The target is sarcosine oxidase gamma subunit SoxG 2.

Target sequence: MPDLPQHRPVLAGARYSGMAAAGLRLEALPEGHLLHVLGTIEPAALAAELVKAGFTNSSIRKAGFRQWFVAGDEPLIPSGLEGLTAAIAGKAFVMDQSHGRVRIGVSGRSSRLLLSKGTAVDLDPTVFPEGQSAMTMVGHISVQIVRTGDDSFELTVLRSFGESLWDELTHMAESAEKDSA

Starting minibinder sequence: GLSREEEFIRALRQLMEWLFKNIPDEELDEEDIKDILYNFYAGFEEVYDEDDEEIKEALLEYYKEWKENR

Predicted structure:
């Protein structure tokens, strides 16, 4: 049997605060759950079925043609996934992908300034409303950016790039702090 | 239960069956199919290249062969 790589929990709850107190916060989010949904189901209908299945603190983000990621901080409960799968059968296919990706929170009044240094996506609130997502690059790393609040975002990245993305964001933040001082 | 490889193949075949039955061919180009299959693959394996075109092409060819042999 070939040895599979042993993977430790990525980032282990790492946190960073900079750019004057509440100006920027980076946070490694809990692994929680991440579901891949493929189908013809409308997002509003998917949201209703998620609540019925016990996913009350999950968000739906577009992942491509007829594809969604459903992600949240709470651990995946097997009966919830079974219930959801049964409820949306015929309209969507769902798979648990909680261990394949990691999420980093980026928040604070300097969050857009930080992200603008690494991505070409226009994050102006008038064209990037809350709940909107985009696939982009931050540095050389492919990520999904989701706006989660007025000054808050989540970056989702493949697990193997989690540490690299964290290092990139931290370097960007440190560079911005020096330029501001 | 099933080995990890057997679980992957079973899940992949379930995905391909669902895709074939429920999304008309005219709504999918080959890039869409690669994207769908790769997003699924990346959830099962730790990958080190987000745009691994070799894996995407292999998954597309697997789907095409499976579809032809139905």
């Amino acid at each position: 049997m070939p040895d599979l790589p042993q993977h430790r929990p990525v980032l282990a709850g790492a946190r960073y605060s900079g750019m004057a107190a509440a100006g920027l916060r980076l946070e490694a989010l809990p692994e929680g759950h991440l579901l891949h949904v493929l189908g013809t189901i409308e997002p509003a209908a998917l949201a209703a079925e998620l609540v019925k299945a016990g996913f009350t603190n999950s968000s739906i983000r577009k992942a491509g043609f007829r594809q969604w990621f459903v992600a949240g901080d709470e651990p995946l409960i097997p009966s919830g996934l079974e219930g959801l799968t049964a409820a949306i059968a015929g309209k969507a296919f769902v798979m648990d992908q909680s261990h394949g990706r990691v999420r980093i929170g980026v928040s604070g009044r300097s969050s857009r300034l930080l992200l603008s240094k690494g991505t070409a996506v226009d994050l102006d609130p008038t064209v990037f409303p809350e709940g909107q997502s985009a696939m982009t690059m931050v540095g050389h790393i492919s990520v999904q950016i989701v706006r989660t609040g007025d000054d808050s975002f989540e970056l989702t990245v493949l697990r193997s790039f989690g540490e690299s993305l964290w290092d990139e964001l931290t370097h960007m933040a440190e560079s911005a702090e020096k330029d501001s001082a | 239960g099933l080995s990890r490889e057997e679980e992957f193949i079973r899940a992949l075949r379930q995905l391909m069956e669902w895709l074939f039955k429920n999304i008309p061919d005219e709504e999918l180009d080959e890039e869409d199919i690669k994207d769908i299959l790769y997003n699924f693959y990346a959830g099962f394996e730790e990958v080190y290249d987000e745009d691994d075109e070799e894996i995407k092409e292999a998954l597309l060819e697997y789907y095409k062969e499976w579809k032809e042999n139905r």

All structures and effects on binding described here are computed predictions, not measurements.

## Mutant 1: Q14S+D35H+V47I

With Q14S+D35H+V47I, the binder ranks worse than the starting design. In its first helix, S14 only grazes target F93, where Q14 packed, and in its loop, I47 loses a backbone hydrogen bond to target S160. Because H35 keeps the hydrogen bond to target Q67, the other substitutions are the likelier causes.

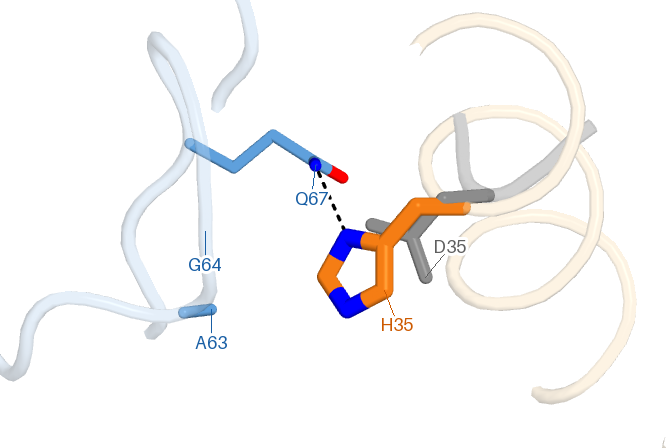
D35H near target A63 and Q67, with the old side chain gray, the new one orange and target residues blue. Here and below, any dashes link polar atoms that lie close in one sampled model; the discussion ignores those that don't recur across predictions.

## Mutant 2: L15F+I23T+E46A

Computed binding goes down sharply with L15F+I23T+E46A. The larger F15 reaches target L38 and M95 as well as F93, but T23 retains little contact with target R66. A46 gives up glutamate's contacts with target H7, R159 and S160, including the R159 salt bridge. These losses may outweigh the added packing.

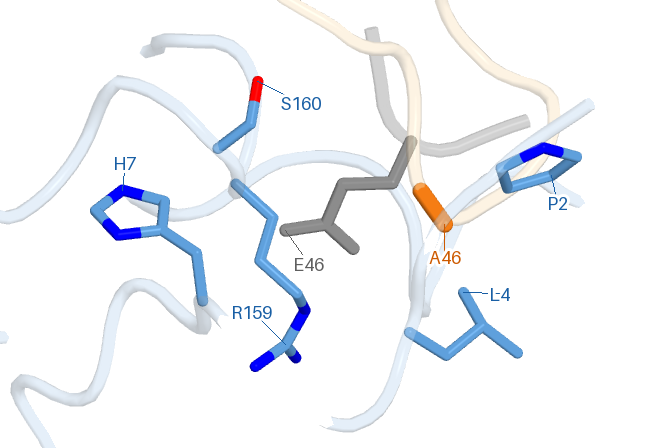
E46A beside target H7, R159 and S160.

## Mutant 3: E50F

E50F leaves the ranking about the same. Either side chain at this loop position lies against target S142 and F161, suggesting little preference between a charge and an aromatic ring.

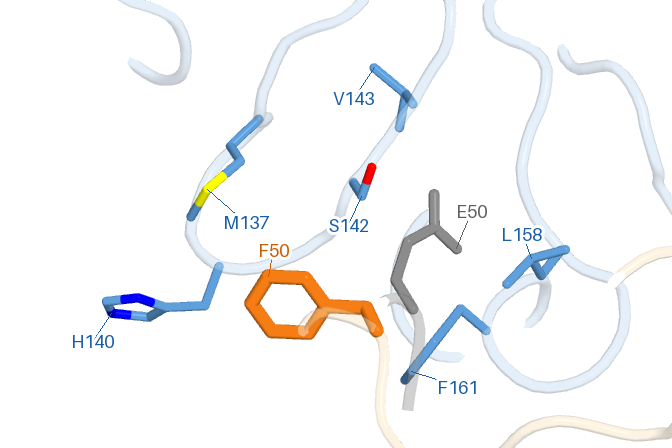
E50F beside target S142 and F161.

## Mutant 4: Y48I

Y48I makes little difference to computed binding. The loop tyrosine rests on target S160, whereas isoleucine merely brushes target F161, so the tyrosine's contact seems dispensable.

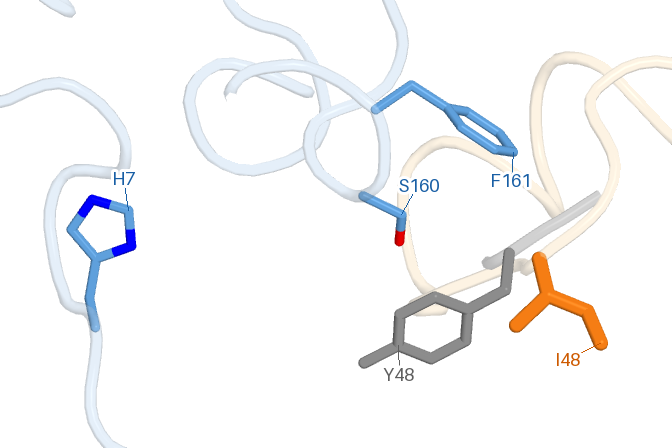
Y48I near target S160 and F161.

## Mutant 5: A11L+I36S+E46K

The mutant A11L+I36S+E46K ranks far worse. It cannot be placed reliably on the target, so any explanation rests on the old contacts. Serine probably forfeits the hydrophobic packing of binder I36 against target L38, while lysine brings a positive charge where glutamate paired with target R159.

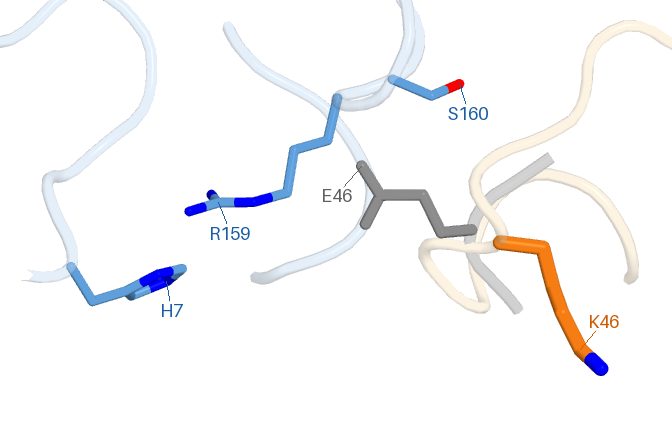
E46K with target H7, R159 and S160.

## Mutant 6: D35S

Computed binding holds roughly steady with D35S, and the starting sequence remains the best design so far. Serine in the second helix preserves aspartate's hydrogen bond to target Q67, which apparently needs no negative charge.

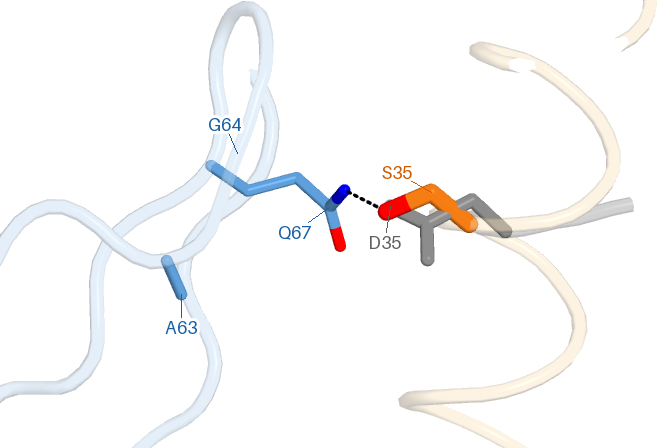
D35S near target A63 and Q67.

## Mutant 7: A11I+E46G+V47Y

A11I+E46G+V47Y ranks better and is carried forward as the best design so far. I11 offers target M95 a larger hydrophobic side chain than alanine does. G46 sacrifices the salt bridge but forms backbone-to-backbone hydrogen bonds with target R159 and S160, while Y47 packs against S160 in place of valine's backbone hydrogen bond.

Elsewhere, binder W18 gains a hydrogen bond to the backbone of target A89, and binder Q14 loses its packing on target F93. Glycine's flexibility plausibly lets the loop settle closer, although the gain cannot be assigned to any one substitution.

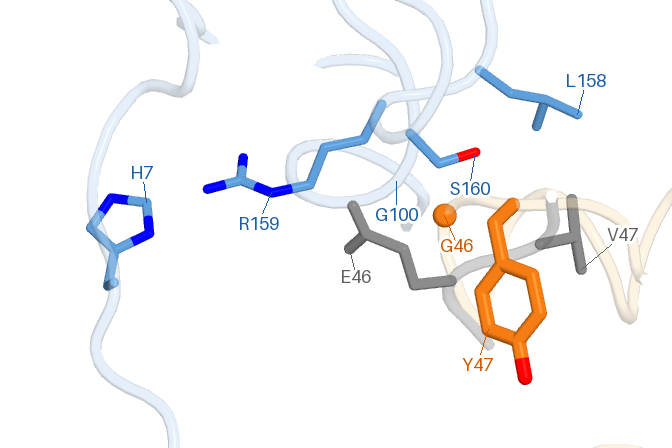
E46G+V47Y beside target L158, R159 and S160.

## Mutant 8: A42S

Adding A42S leaves the rank essentially unchanged, and it is not kept. Both small side chains pack from the second helix against target L158, which seems to tolerate the added hydroxyl.

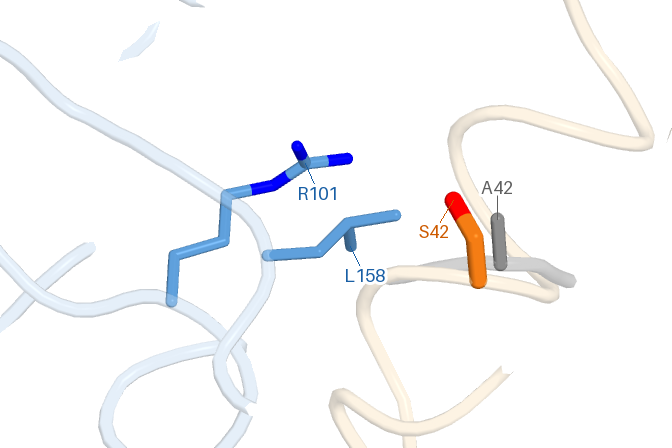
A42S near target R101 and L158.

## Mutant 9: L15A+E27I+A42M

With L15A+E27I+A42M, computed binding goes down steeply. A15 scarcely reaches target F93, where leucine packed, and I27 cannot make glutamate's salt bridge to target R66. M42 still meets target L158, but binder W18 and G46 lose hydrogen bonds to target A89 and R159, respectively. The damage probably has several sources.

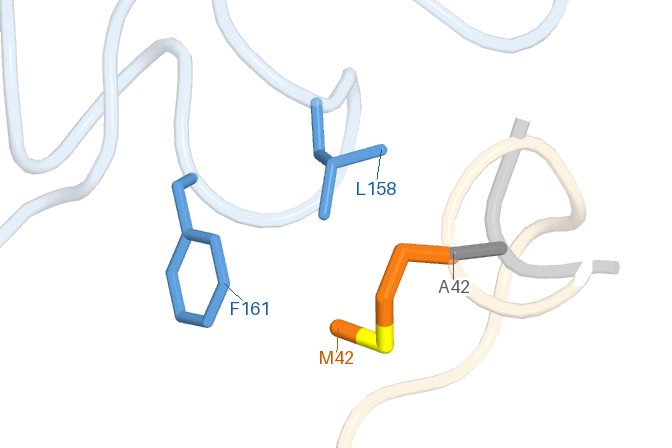
A42M beside target L158 and F161.

## Mutant 10: Q14F+F40L+G46M

Q14F+F40L+G46M ranks far worse. F14 gains packing against target F93, but where F40 spans target H36, L38, F93 and M95, leucine retains only M95. M46 loses glycine's backbone hydrogen bonds. Both the reduced coverage and the loosened loop are plausible causes.

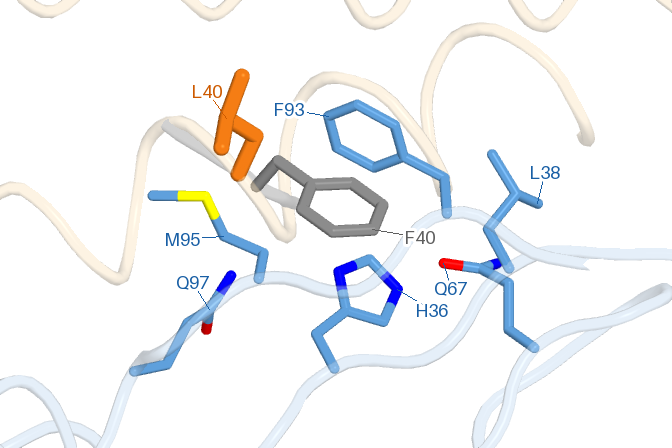
F40L among target H36, L38, F93 and M95.

## Mutant 11: E27Y

Computed binding goes down with E27Y. Glutamate in this binder loop pairs with target R66, whereas tyrosine finds no lasting partner. As the only substitution, it gives good reason to infer that the salt bridge contributes.

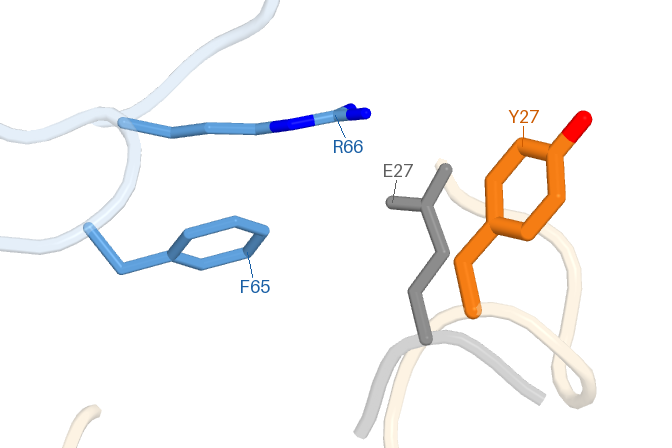
E27Y near target F65 and R66.

## Mutant 12: L19R

The L19R mutant ranks worse. Leucine in the first helix only skims target L38, and arginine makes no stable contact. So small a contact change explains little, though a charge may be unwelcome beside this hydrophobic surface.

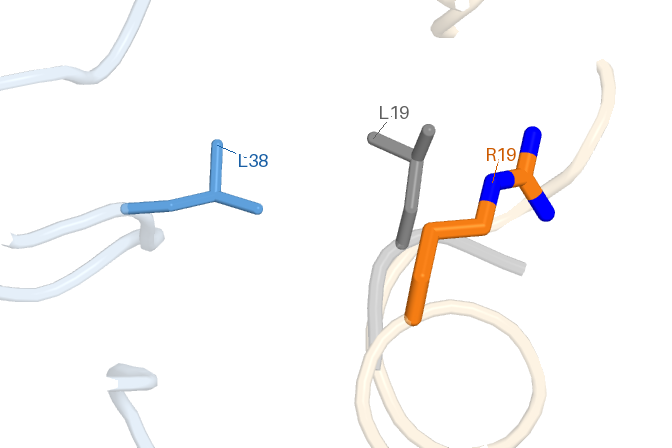
L19R near target L38.

## Mutant 13: L15Y+I36Y+F40I

L15Y+I36Y+F40I sends computed binding down a long way. No reliable bound arrangement emerges. The original residues together cover target H36, L38, F93 and M95; the tyrosines may crowd this patch, while isoleucine lacks phenylalanine's broad face.

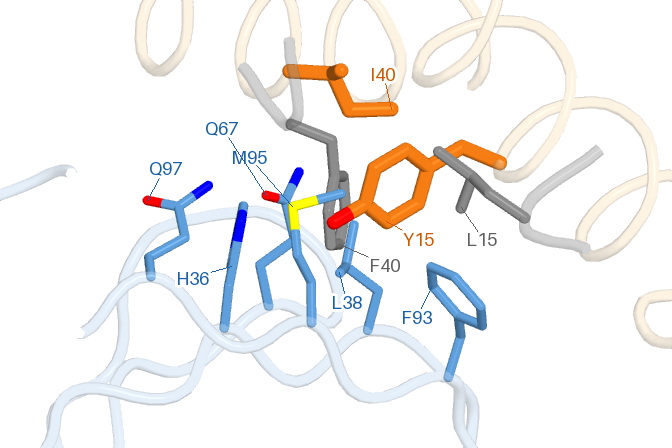
L15Y+F40I with target H36, L38, F93 and M95.

## Mutant 14: Y48I

Y48I, now added to A11I+E46G+V47Y, ranks better and joins the best design so far. Both side chains pack against target L158 and F161, and binder L19 gains packing on target L38. The same substitution is neutral in mutant 4, which suggests that the altered loop now presents position 48 to a hydrophobic surface where isoleucine fits better.

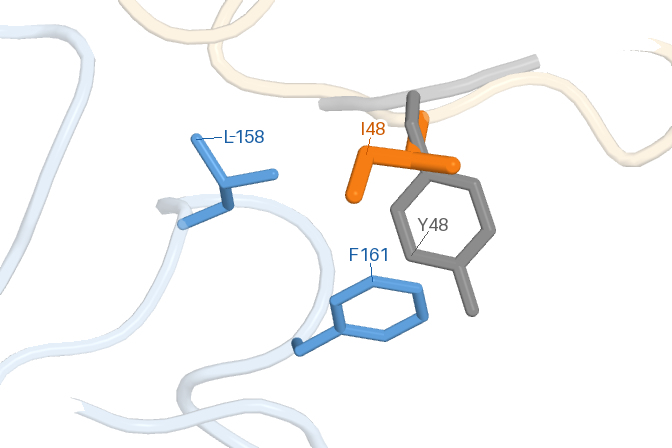
Y48I beside target L158 and F161.

## Mutant 15: I23Y+E45L+Y47I

I23Y+E45L+Y47I ranks worse than mutant 14. Y23 gains packing on target R66 and L45 on target L4, while I47 keeps target S160 and adds P5. However, binder W18 loses its contacts with target A89 and K91, and binder N39 leaves target H36. The new packing may come at the expense of more useful interactions.

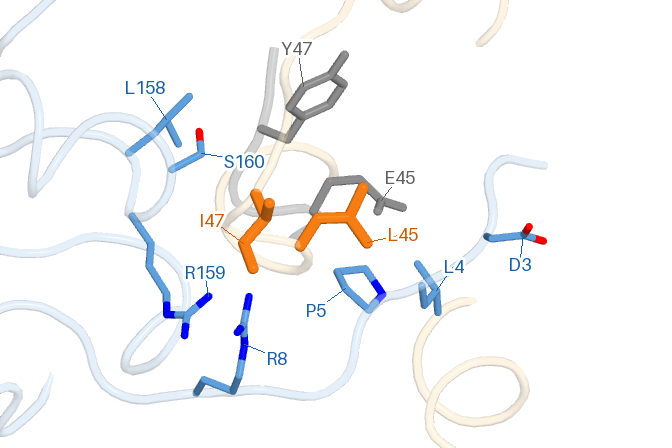
E45L+Y47I near target L4, P5 and S160.

## The final design

The best design overall is mutant 14, which carries A11I+E46G+V47Y+Y48I and ranks far better than the start.

Final sequence: GLSREEEFIRILRQLMEWLFKNIPDEELDEEDIKDILYNFYAGFEGYIDEDDEEIKEALLEYYKEWKENR

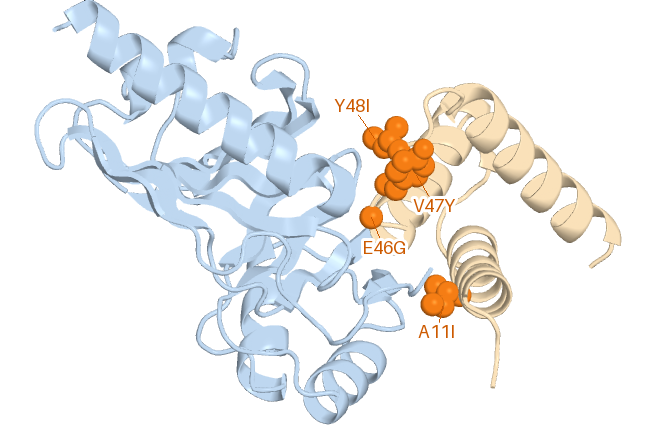
The final complex, with the target pale blue, the binder pale orange and side chains that differ from the start as orange spheres.

The predictions favor hydrophobic cover for the target's strands around L38, F93 and M95, supplied by the binder's aromatic W18, F40 and F44 and aliphatic I11, L15, L19 and I36. Alongside, binder N39 hydrogen-bonds to target Q67 and R101, and an acidic binder residue 27 pairs with target R66. In the binder's loop, the favored combination is G46 for backbone hydrogen bonds, Y47 against target S160, and I48 against target L158 and F161. Small side chains suffice at binder position 42.

The predictions argue against arginine at binder position 19 and against losing the charge at 27. Less certainly, since these changes come only in combinations, they disfavor resizing L15, I36 or F40, or replacing G46 with a bulky residue.